Client: The target is the 2,3-bisphosphoglycerate-dependent phosphoglycerate mutase of Treponema pallidum, and the site is a patch of helices, strands and loops.

The target sequence is: MKLVLIRHGESEWNRLNLFTGWTDVPLTPRGESEAQEGGRVLQEAGFDFDLCYTSFLKRAIRTLNFVLQALDREWLPVHKSWKLNERHYGDLQGLNKTETAQKYGEQQVRVWRRSFDVAPPPLTVGDARCPHTQASYRGVCASGRTPVLPFTESLKDTVARVVPYFEEEIKPQMISGQRVLIVAHGNSLRALMKHIESLDETQIMEVNLPTGVPLVYEFEADFTLCGKRFLGNEADVAARAQAVADQGKSN

The binder is a nanobody, starting as: QVQLQESGGGLVQPGGSLRLSCAASGFTFDDFLMSWVRQAPGEGREWVSRISSIGGLTYYADSVKGRFTIARDNVKNTLYLLMDSLKSDDTAVYYCAKTVLLFKNEYLYVYWGQGTQVTVSS

Folding the sequences together gives this model.
């Protein structure tokens, strides 16, 4: 069994080094090129898929669209879920490192960047950034029992939504023989990597996932992990991983 | 511009000790894992030790385990290697390396220092 993960291409707020979270910003032209290249790399390696998963955020959705275009597979079913959205950065969303340090202090920013289980300050109920006021989440909130959408998340909180979604919705499809592609975000994919690779809290904080590069996991029939690799040119993968690491883990 | 400058190498007798330092600048030091890698004459590069970005996890090659200690000072942006019970086999150029984790047990060395010579002989 194989699983393919792709972190979305560079977004406008990655380029500006802003905390992005659930802010629905578009890809840059470079991010679009990264997505197209990821699709070309998959095609050259002979990959094909039966169904795809992504978030509610346009940077991930558009990355998937470019990949499917390169594969000539735009007709494949796509399952979108807020449970694959990026980590919600609460009140930090829209700030850069410097602005955040000025507002909250250098030591406090270090806590939020370095802690597995400490969340940023939450959005207040009247904030225009709150998910429940946004059209994309009306279907999620329209039932008589509204799901609790986050106003902030630690990485631990992100794990708590991503991992059950994988185990309950995605993994059964893989076990049934489906070839799955997931396109999502830096923190939401690291949450999944923590689960698949059995990373501890310190290890997940160290992982740097390059934008637009296919990551392939291979499993035996009993779902034992037996292989993992990035696809593409090794120097290009290394350069993109370094660029991500140099930005810090703010997006 | 990224810079890594190793120091503290030298000539030492078997059983002796040395402390290597690596001064880092041009990047956010505490965002990266750091590694020591050595190269003996006529040999390929051999990984020696690694430390997590905040210092909570340390790793050692079997050949140095129990004799070497890796440490970092994130206030001074400095990486250290404390070497005890040195053997002739430890003779090498020692490099400091800016290190990135891709996934479990898969590391990239994205920048290397110039190295410092360690010579263990009687």
């Amino acid at each position: 069994m194989k699983l393919v993960l792709i972190r979305h291409g560079e977004s406008e707020w990655n380029r500006l080094n802003l905390f992005t979270g659930w802010t629905d910003v578009p890809l840059t032209p470079r991010g679009e090129s990264e997505a197209q290249e990821g699709g070309r790399v998959l095609q050259e390696a002979g990959f094909d898929f039966d169904l795809c998963y992504t978030s509610f955020l346009k940077r991930a959705i558009r990355t998937l669209n470019f990949v499917l275009q390169a594969l000539d597979r735009e007709w494949l079913p796509v399952h979108k879920s807020w449970k694959l959205n990026e980590r919600h950065y609460g009140d930090l969303q829209g700030l850069n490192k410097t602005e955040t340090a000025q507002k909250y202090g250098e030591q406090q920013v270090r806590v939020w960047r370095r802690s597995f289980d400490v969340a940023p300050p939450p959005l207040t109920v009247g904030d225009a950034r709150c998910p429940h006021t946004q059209a994309s989440y009306r279907g999620v909130c329209a039932s008589g029992r509204t799901p609790v959408l986050p106003f902030t998340e630690s990485l631990k909180d992100t794990v708590a939504r991503v991992v059950p979604y994988f185990e309950e919705e995605i993994k059964p499809q893989m076990i049934s023989g489906q070839r799955v592609l997931i396109v999502a975000h830096g923190n939401s994919l690291r949450a999944l990597m923590k689960h698949i690779e059995s990373l501890d809290e310190t290890q997940i904080m160290e992982v740097n996932l390059p934008t637009g590069v296919p990551l392939v996991y291979e499993f035996e029939a009993d779902f034992t992990l037996c292989g993992k690799r990035f696809l593409g040119n090794e120097a290009d993968v290394a350069a993109r991983a370094q660029a991500v690491a140099d930005q810090g883990k703010s997006n | 511009q990224v810079q890594l400058q190793e120091s503290g190498g030298g000539l030492v007798q078997p059983g002796g000790s040395l402390r290597l330092s690596c001064a880092a600048s041009g990047f956010t030091f505490d965002d990266f894992l750091m590694s020591w890698v050595r190269q003996a004459p006529g040999e390929g590069r051999e990984w020696v030790s690694r430390i997590s970005s905040i210092g909570g996890l340390t790793y050692y090659a079997d050949s140095v385990k129990g004799r070497f200690t890796i440490a970092r000072d994130n206030v001074k942006n400095t990486l250290y290697l404390l070497m005890d019970s040195l053997k002739s086999d430890d003779t090498a150029v020692y490099y400091c390396a800016k290190t990135v984790l891709l996934f479990k047990n898969e590391y990239l060395y994205v920048y290397w220092g110039q190295g410092t010579q360690v010579t263990v002989s009687s």

How should I read the comparisons?

Consultant: The structures, and every verdict on whether binding rises, falls or holds, are computed rather than measured. Each mutant is compared with the parent, the best design so far. Numbering is sequential along each chain, with no antibody scheme.

Client: Tighter or looser binding after Asp31Arg, in CDR1?

Consultant: Looser, by prediction. Asp31 forms salt bridges with the target's Arg113 and Arg114, whereas the mutant has no reliable pose. Reversing the charge probably turns attraction into repulsion.

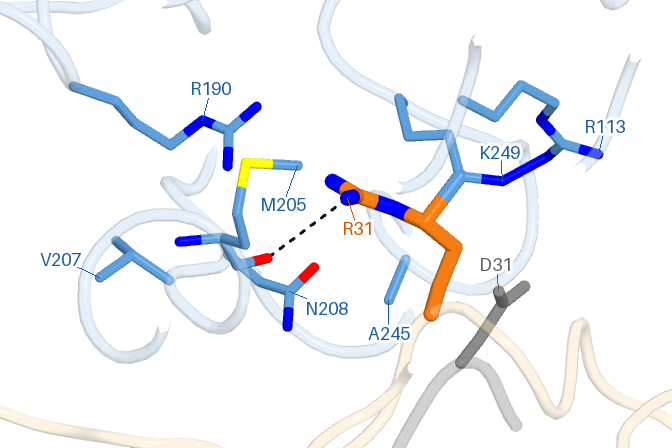
Asp31Arg near target Arg113 and Lys249, with the old side chain gray, the new orange and target residues blue. Dashes in these pictures mark polar contacts in a single prediction; some don't hold up in repeat predictions, and the text doesn't count them.

Client: What do Ser53Ile and Leu57Ile in CDR2, with Leu102Tyr in CDR3, do to affinity?

Consultant: They are predicted to reduce it. In the parent, Ser53 hydrogen-bonds to target Arg114 and Glu206, Leu57 rests against target Thr202, and Leu102 against target Phe230. The mutant cannot be placed confidently, and the blame cannot be divided among the three.

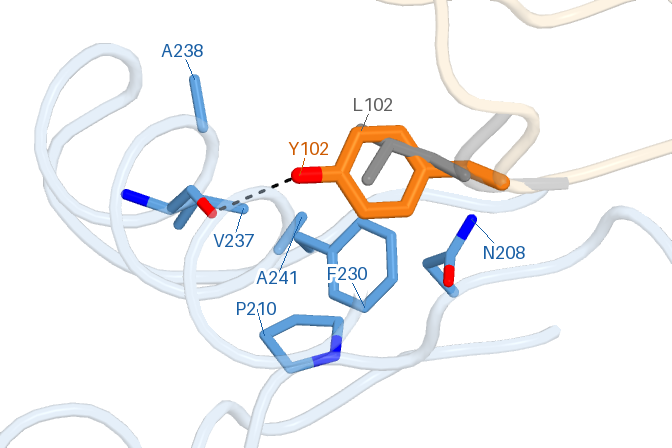
Leu102Tyr with target Asn208, Phe230 and Ala241.

Client: Is binding enhanced by Phe103Tyr, in CDR3?

Consultant: No, modelled binding is diminished. Phe103 nestles among target Glu197, Leu215, Lys228, Arg229 and Phe230. Tyrosine's contacts are uncertain, but its added hydroxyl may be hard to fit or bury there.

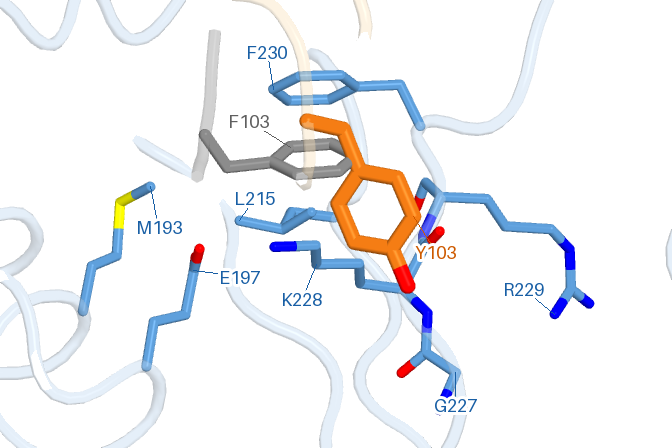
Phe103Tyr laid onto the parent's pose, with target Glu197, Leu215 and Phe230.

Client: Is Ser53Tyr a gain-of-affinity mutation?

Consultant: No, it reduces predicted affinity. Serine hydrogen-bonds to target Arg114 and Glu206 at close quarters, and a large ring plausibly crowds that spot, though there is no dependable pose to confirm it.

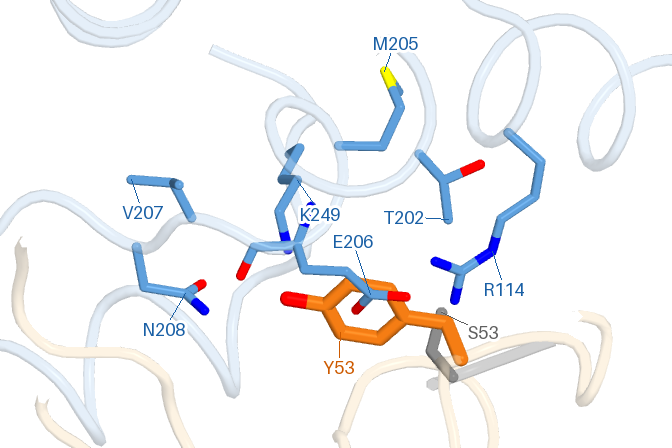
Ser53Tyr laid onto the parent's pose, with target Arg114 and Glu206.

Client: If the binder carried Lys104Arg in CDR3, would binding get stronger?

Consultant: No, it is expected to weaken. Lys104 lies against target Glu197 and Leu199, and its backbone hydrogen-bonds to Glu197 and Lys228. Arginine keeps the charge but yields no convincing complex, so shape may matter too.

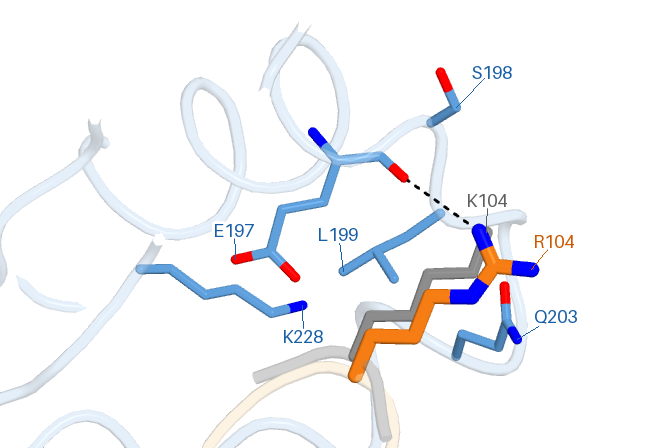
Lys104Arg with target Glu197, Leu199 and Lys228.

Client: Tighter or looser after Leu102His?

Consultant: Looser, as computed. Leucine offers target Phe230 a nonpolar surface, which the more polar histidine presumably matches less well. Where the mutant sits is unclear.

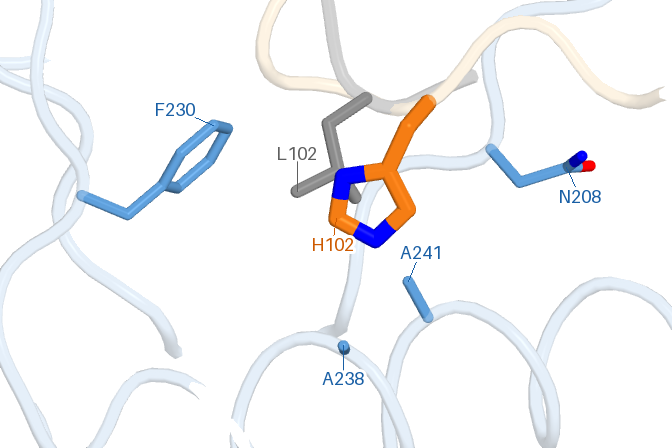
Leu102His with target Asn208, Phe230 and Ala238.

Client: And what does Leu102Ser do to affinity?

Consultant: Reduces it, in the prediction, again without a trustworthy pose. Serine is small and polar, and probably cannot replace leucine's contact with target Phe230.

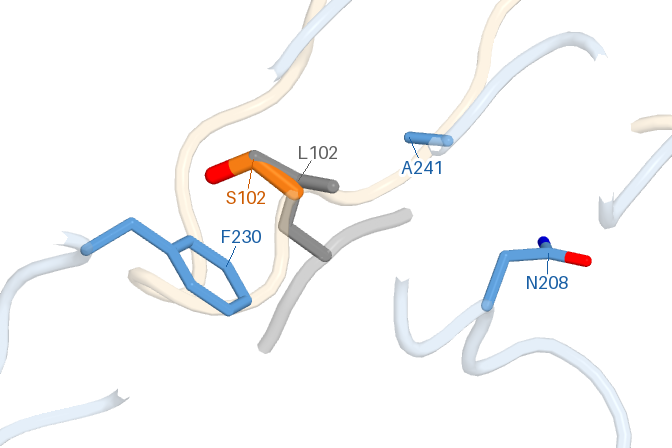
Leu102Ser laid onto the parent's pose, with target Asn208, Phe230 and Ala241.

Client: Is binding enhanced by Thr28Glu in CDR1, with Lys104Asn and Leu108Met in CDR3?

Consultant: No, predicted binding is diminished, so the starting design remains the parent. Thr28 has no consistent partner, Lys104 lies along target Glu197 and Leu199, and Leu108 touches target Ala238. Asparagine may be too short to stand in for lysine, but with three mutations and an unresolved pose, that is a guess.

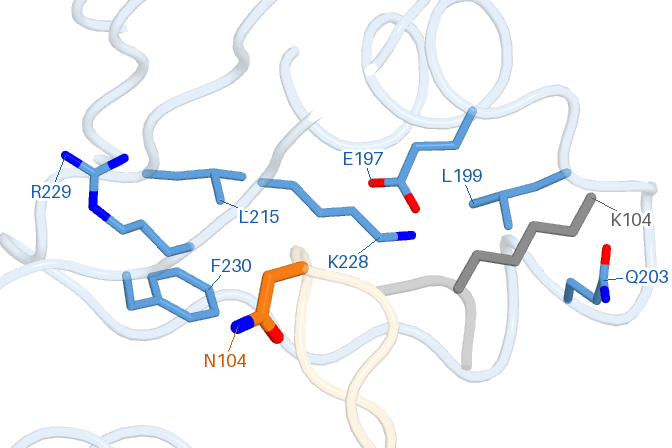
Lys104Asn laid onto the parent's pose, with target Glu197, Leu199 and Lys228.

Client: Is Phe103Leu a gain-of-affinity mutation?

Consultant: Yes, predicted affinity improves greatly, and this becomes the parent. Leucine keeps the contacts with target Glu197, Leu215, Lys228 and Phe230, dropping Arg229. Nearby, Leu101 now reaches target Gln203 and Lys104 hydrogen-bonds to the backbone of target Ser198, while Leu102 eases off Phe230. A smaller hydrophobic side chain seems to let the loop settle better than either aromatic ring.

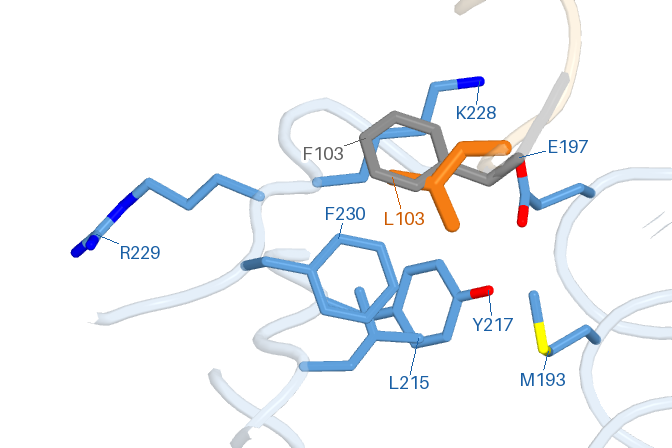
Phe103Leu with target Glu197, Leu215, Lys228 and Phe230.

Client: If this parent carried Leu57Ile alone, would binding get stronger?

Consultant: No, modelled binding stays about the same. Both isomers lean on target Thr202, which appears indifferent to their branching. Leu57 stays.

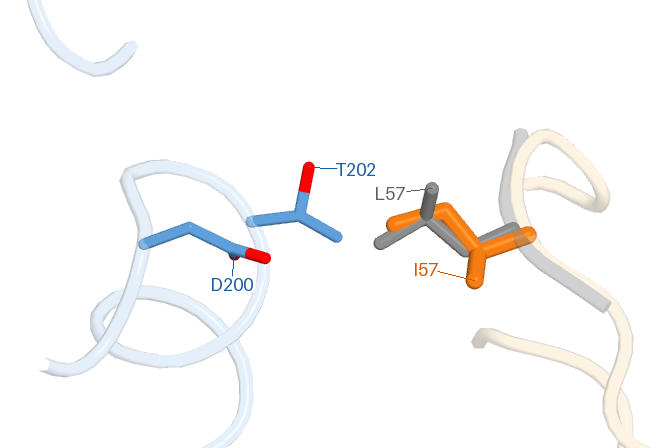
Leu57Ile with target Asp200 and Thr202.

Client: Tighter or looser after Leu101Arg, in CDR3?

Consultant: Tighter, by prediction, and it is carried forward. Arginine preserves leucine's contacts with target Gln203, Glu206 and Val207, and the backbone-to-backbone hydrogen bond with Asn208. It adds a salt bridge and another backbone pairing, both with Glu206. These apparently outweigh the contacts that binder Phe32, Leu57 and Val100 lose with target Asp246, Thr202 and Ala245, respectively.

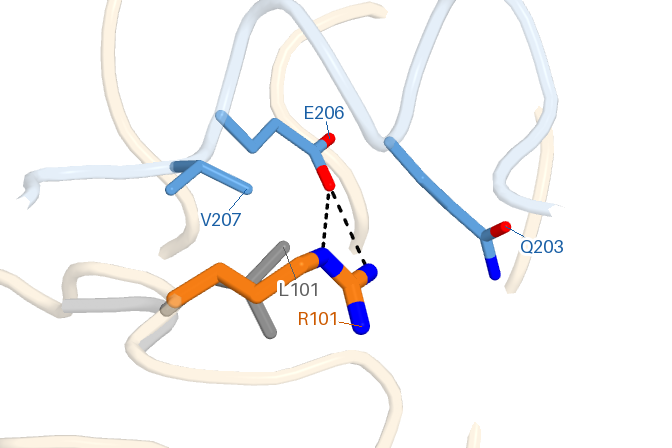
Leu101Arg with target Gln203, Glu206 and Val207.

Client: What does Ser53Gly, with Asn105Asp and Val110Leu in CDR3, do to affinity?

Consultant: Together they raise computed affinity, and all three join the parent. Asn105 only grazes target Lys228, whereas aspartate forms a salt bridge with it. Gly53 gives up serine's hydrogen bonds to target Glu206, and Leu110 still rests on target Gln242 but loses a backbone hydrogen bond to it. Leu57 regains target Thr202. The new charge pair is a tempting explanation, but no mutant isolates it.

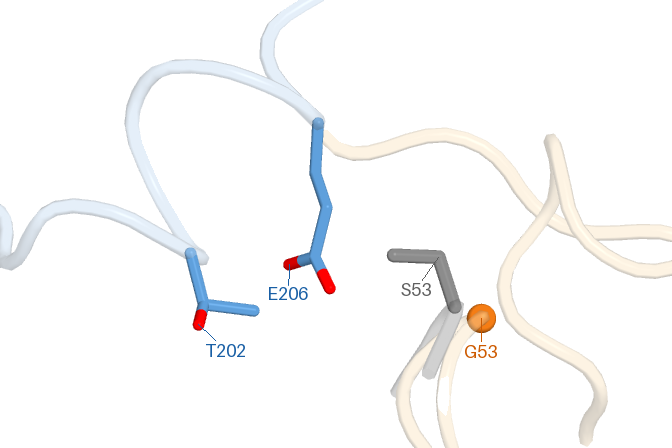
Ser53Gly with target Thr202 and Glu206.

Client: Is binding enhanced by Arg101Leu in this new setting?

Consultant: No, it is predicted to be greatly diminished. Leucine keeps the packing but loses the salt bridge and backbone pairing with target Glu206, and Asp105 loses its bridge to target Lys228. A salt bridge from Lys98 to target Asp246 and a backbone hydrogen bond from Lys104 to target Lys228 appear, but seemingly cannot compensate. Arg101 stays.

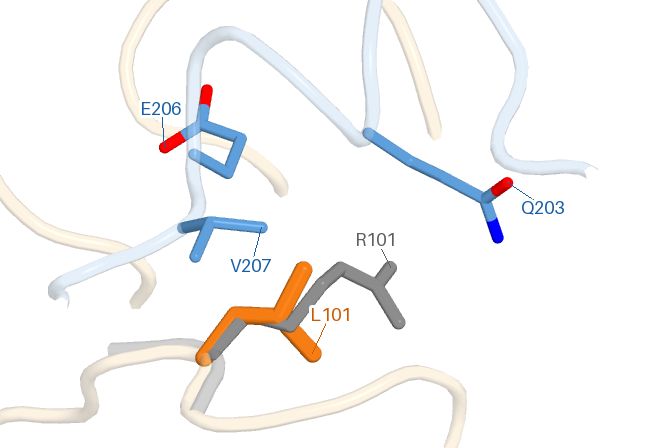
Arg101Leu with target Gln203, Glu206 and Val207.

Client: Is Thr28Asp a gain-of-affinity mutation?

Consultant: No, predicted affinity is essentially unchanged, so Thr28 stays. Threonine has no stable contact, and aspartate merely brushes target Arg113, probably too loosely for its charge to help. Binder Tyr111 picks up a contact with target Gln242, without evident benefit.

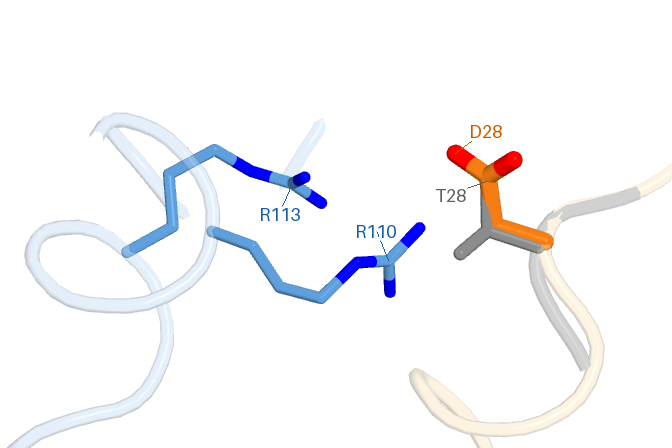
Thr28Asp with target Arg110 and Arg113.

Client: If the binder carried Leu33Tyr in CDR1, plus Leu103Tyr and Asp105Glu, would binding get stronger?

Consultant: No, it is expected to weaken sharply, with no credible pose. All three enlarge an engaged side chain: Leu33 meets target Glu206, Leu103 sits by target Leu215 and Phe230, and Asp105 pairs with target Lys228. The earlier results at position 103 make that tyrosine a suspect, though any of them could contribute.

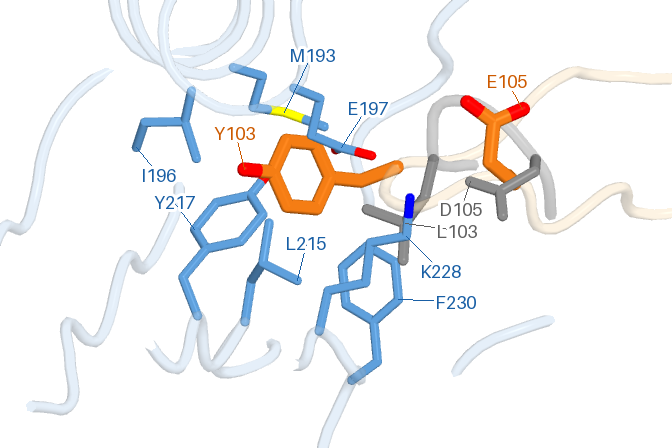
Leu103Tyr and Asp105Glu laid onto the parent's pose, with target Leu215, Lys228 and Phe230.

Client: Tighter or looser after Leu33Arg?

Consultant: Much looser, as modelled. Leu33 lies against target Glu206, so a positive charge might look attractive, yet no reliable complex emerges. Perhaps arginine lacks room, or competes with the binder's Arg101, which already pairs with that glutamate.

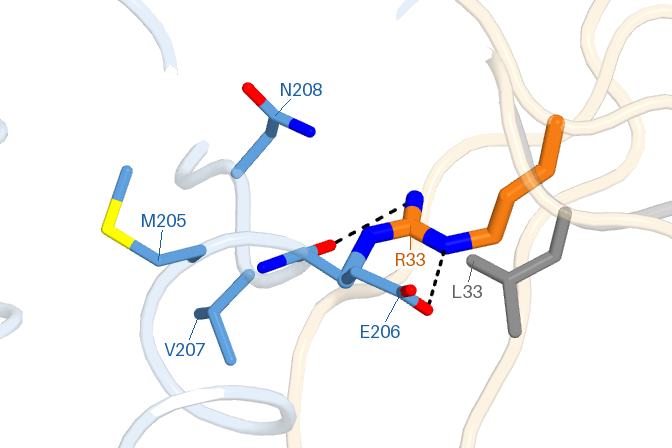
Leu33Arg with target Met205, Glu206 and Asn208.

Client: What does Leu102Val do to affinity?

Consultant: Reduces it, by prediction. In this parent, Leu102 lightly touches target Met193, Val207, Asn208, Phe230 and Ala241. Valine settles against Phe230, and Lys104 and Leu108 gain contacts with target Gln203 and Val237, but Arg101 loses its backbone pairing with target Glu206. The shorter, beta-branched residue may shift the loop unfavorably.

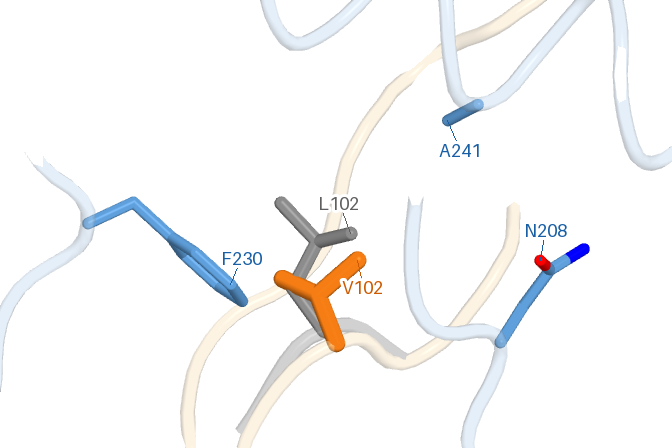
Leu102Val with target Asn208, Phe230 and Ala241.

Client: Which design ranks best overall?

Consultant: The one carrying Ser53Gly, Leu101Arg, Phe103Leu, Asn105Asp and Val110Leu. It is predicted to bind far better than the start, with a confidently modelled interface.

Its sequence is: QVQLQESGGGLVQPGGSLRLSCAASGFTFDDFLMSWVRQAPGEGREWVSRISGIGGLTYYADSVKGRFTIARDNVKNTLYLLMDSLKSDDTAVYYCAKTVRLLKDEYLYLYWGQGTQVTVSS

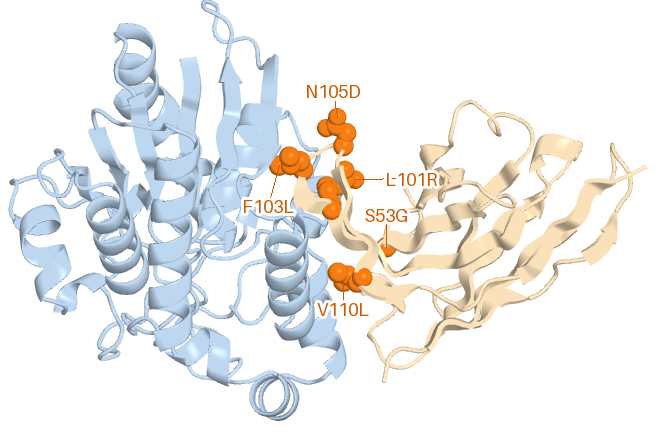
The final complex, target pale blue and binder pale orange, with side chains that differ from the start as orange spheres.

Client: So what does this target want from a binder?

Consultant: The predictions favor an interface led by CDR3. The clearest preferences are arginine at 101, pairing with target Glu206 while its backbone bonds to Glu206 and Asn208, and a compact, hydrophobic leucine at 103 against target Leu215 and Phe230. Leucine at 102 and lysine at 104, the latter beside target Glu197, outrank every replacement tried. Aspartate at 105, facing target Lys228, is favored as part of a set with Gly53 and Leu110.

In CDR1, acidic Asp30 and Asp31 meet the target's Arg110, Arg113 and Arg114, and Leu33 rests on its Glu206. Binder positions 28 and 57 tolerate the single mutations tried, without gain.

The predictions argue against arginine at 31, 33 or 104, aromatic rings at 53 or 103, and polar or shorter residues at 102. A complementary charge seems to help only where the side chain also fits and reaches its partner.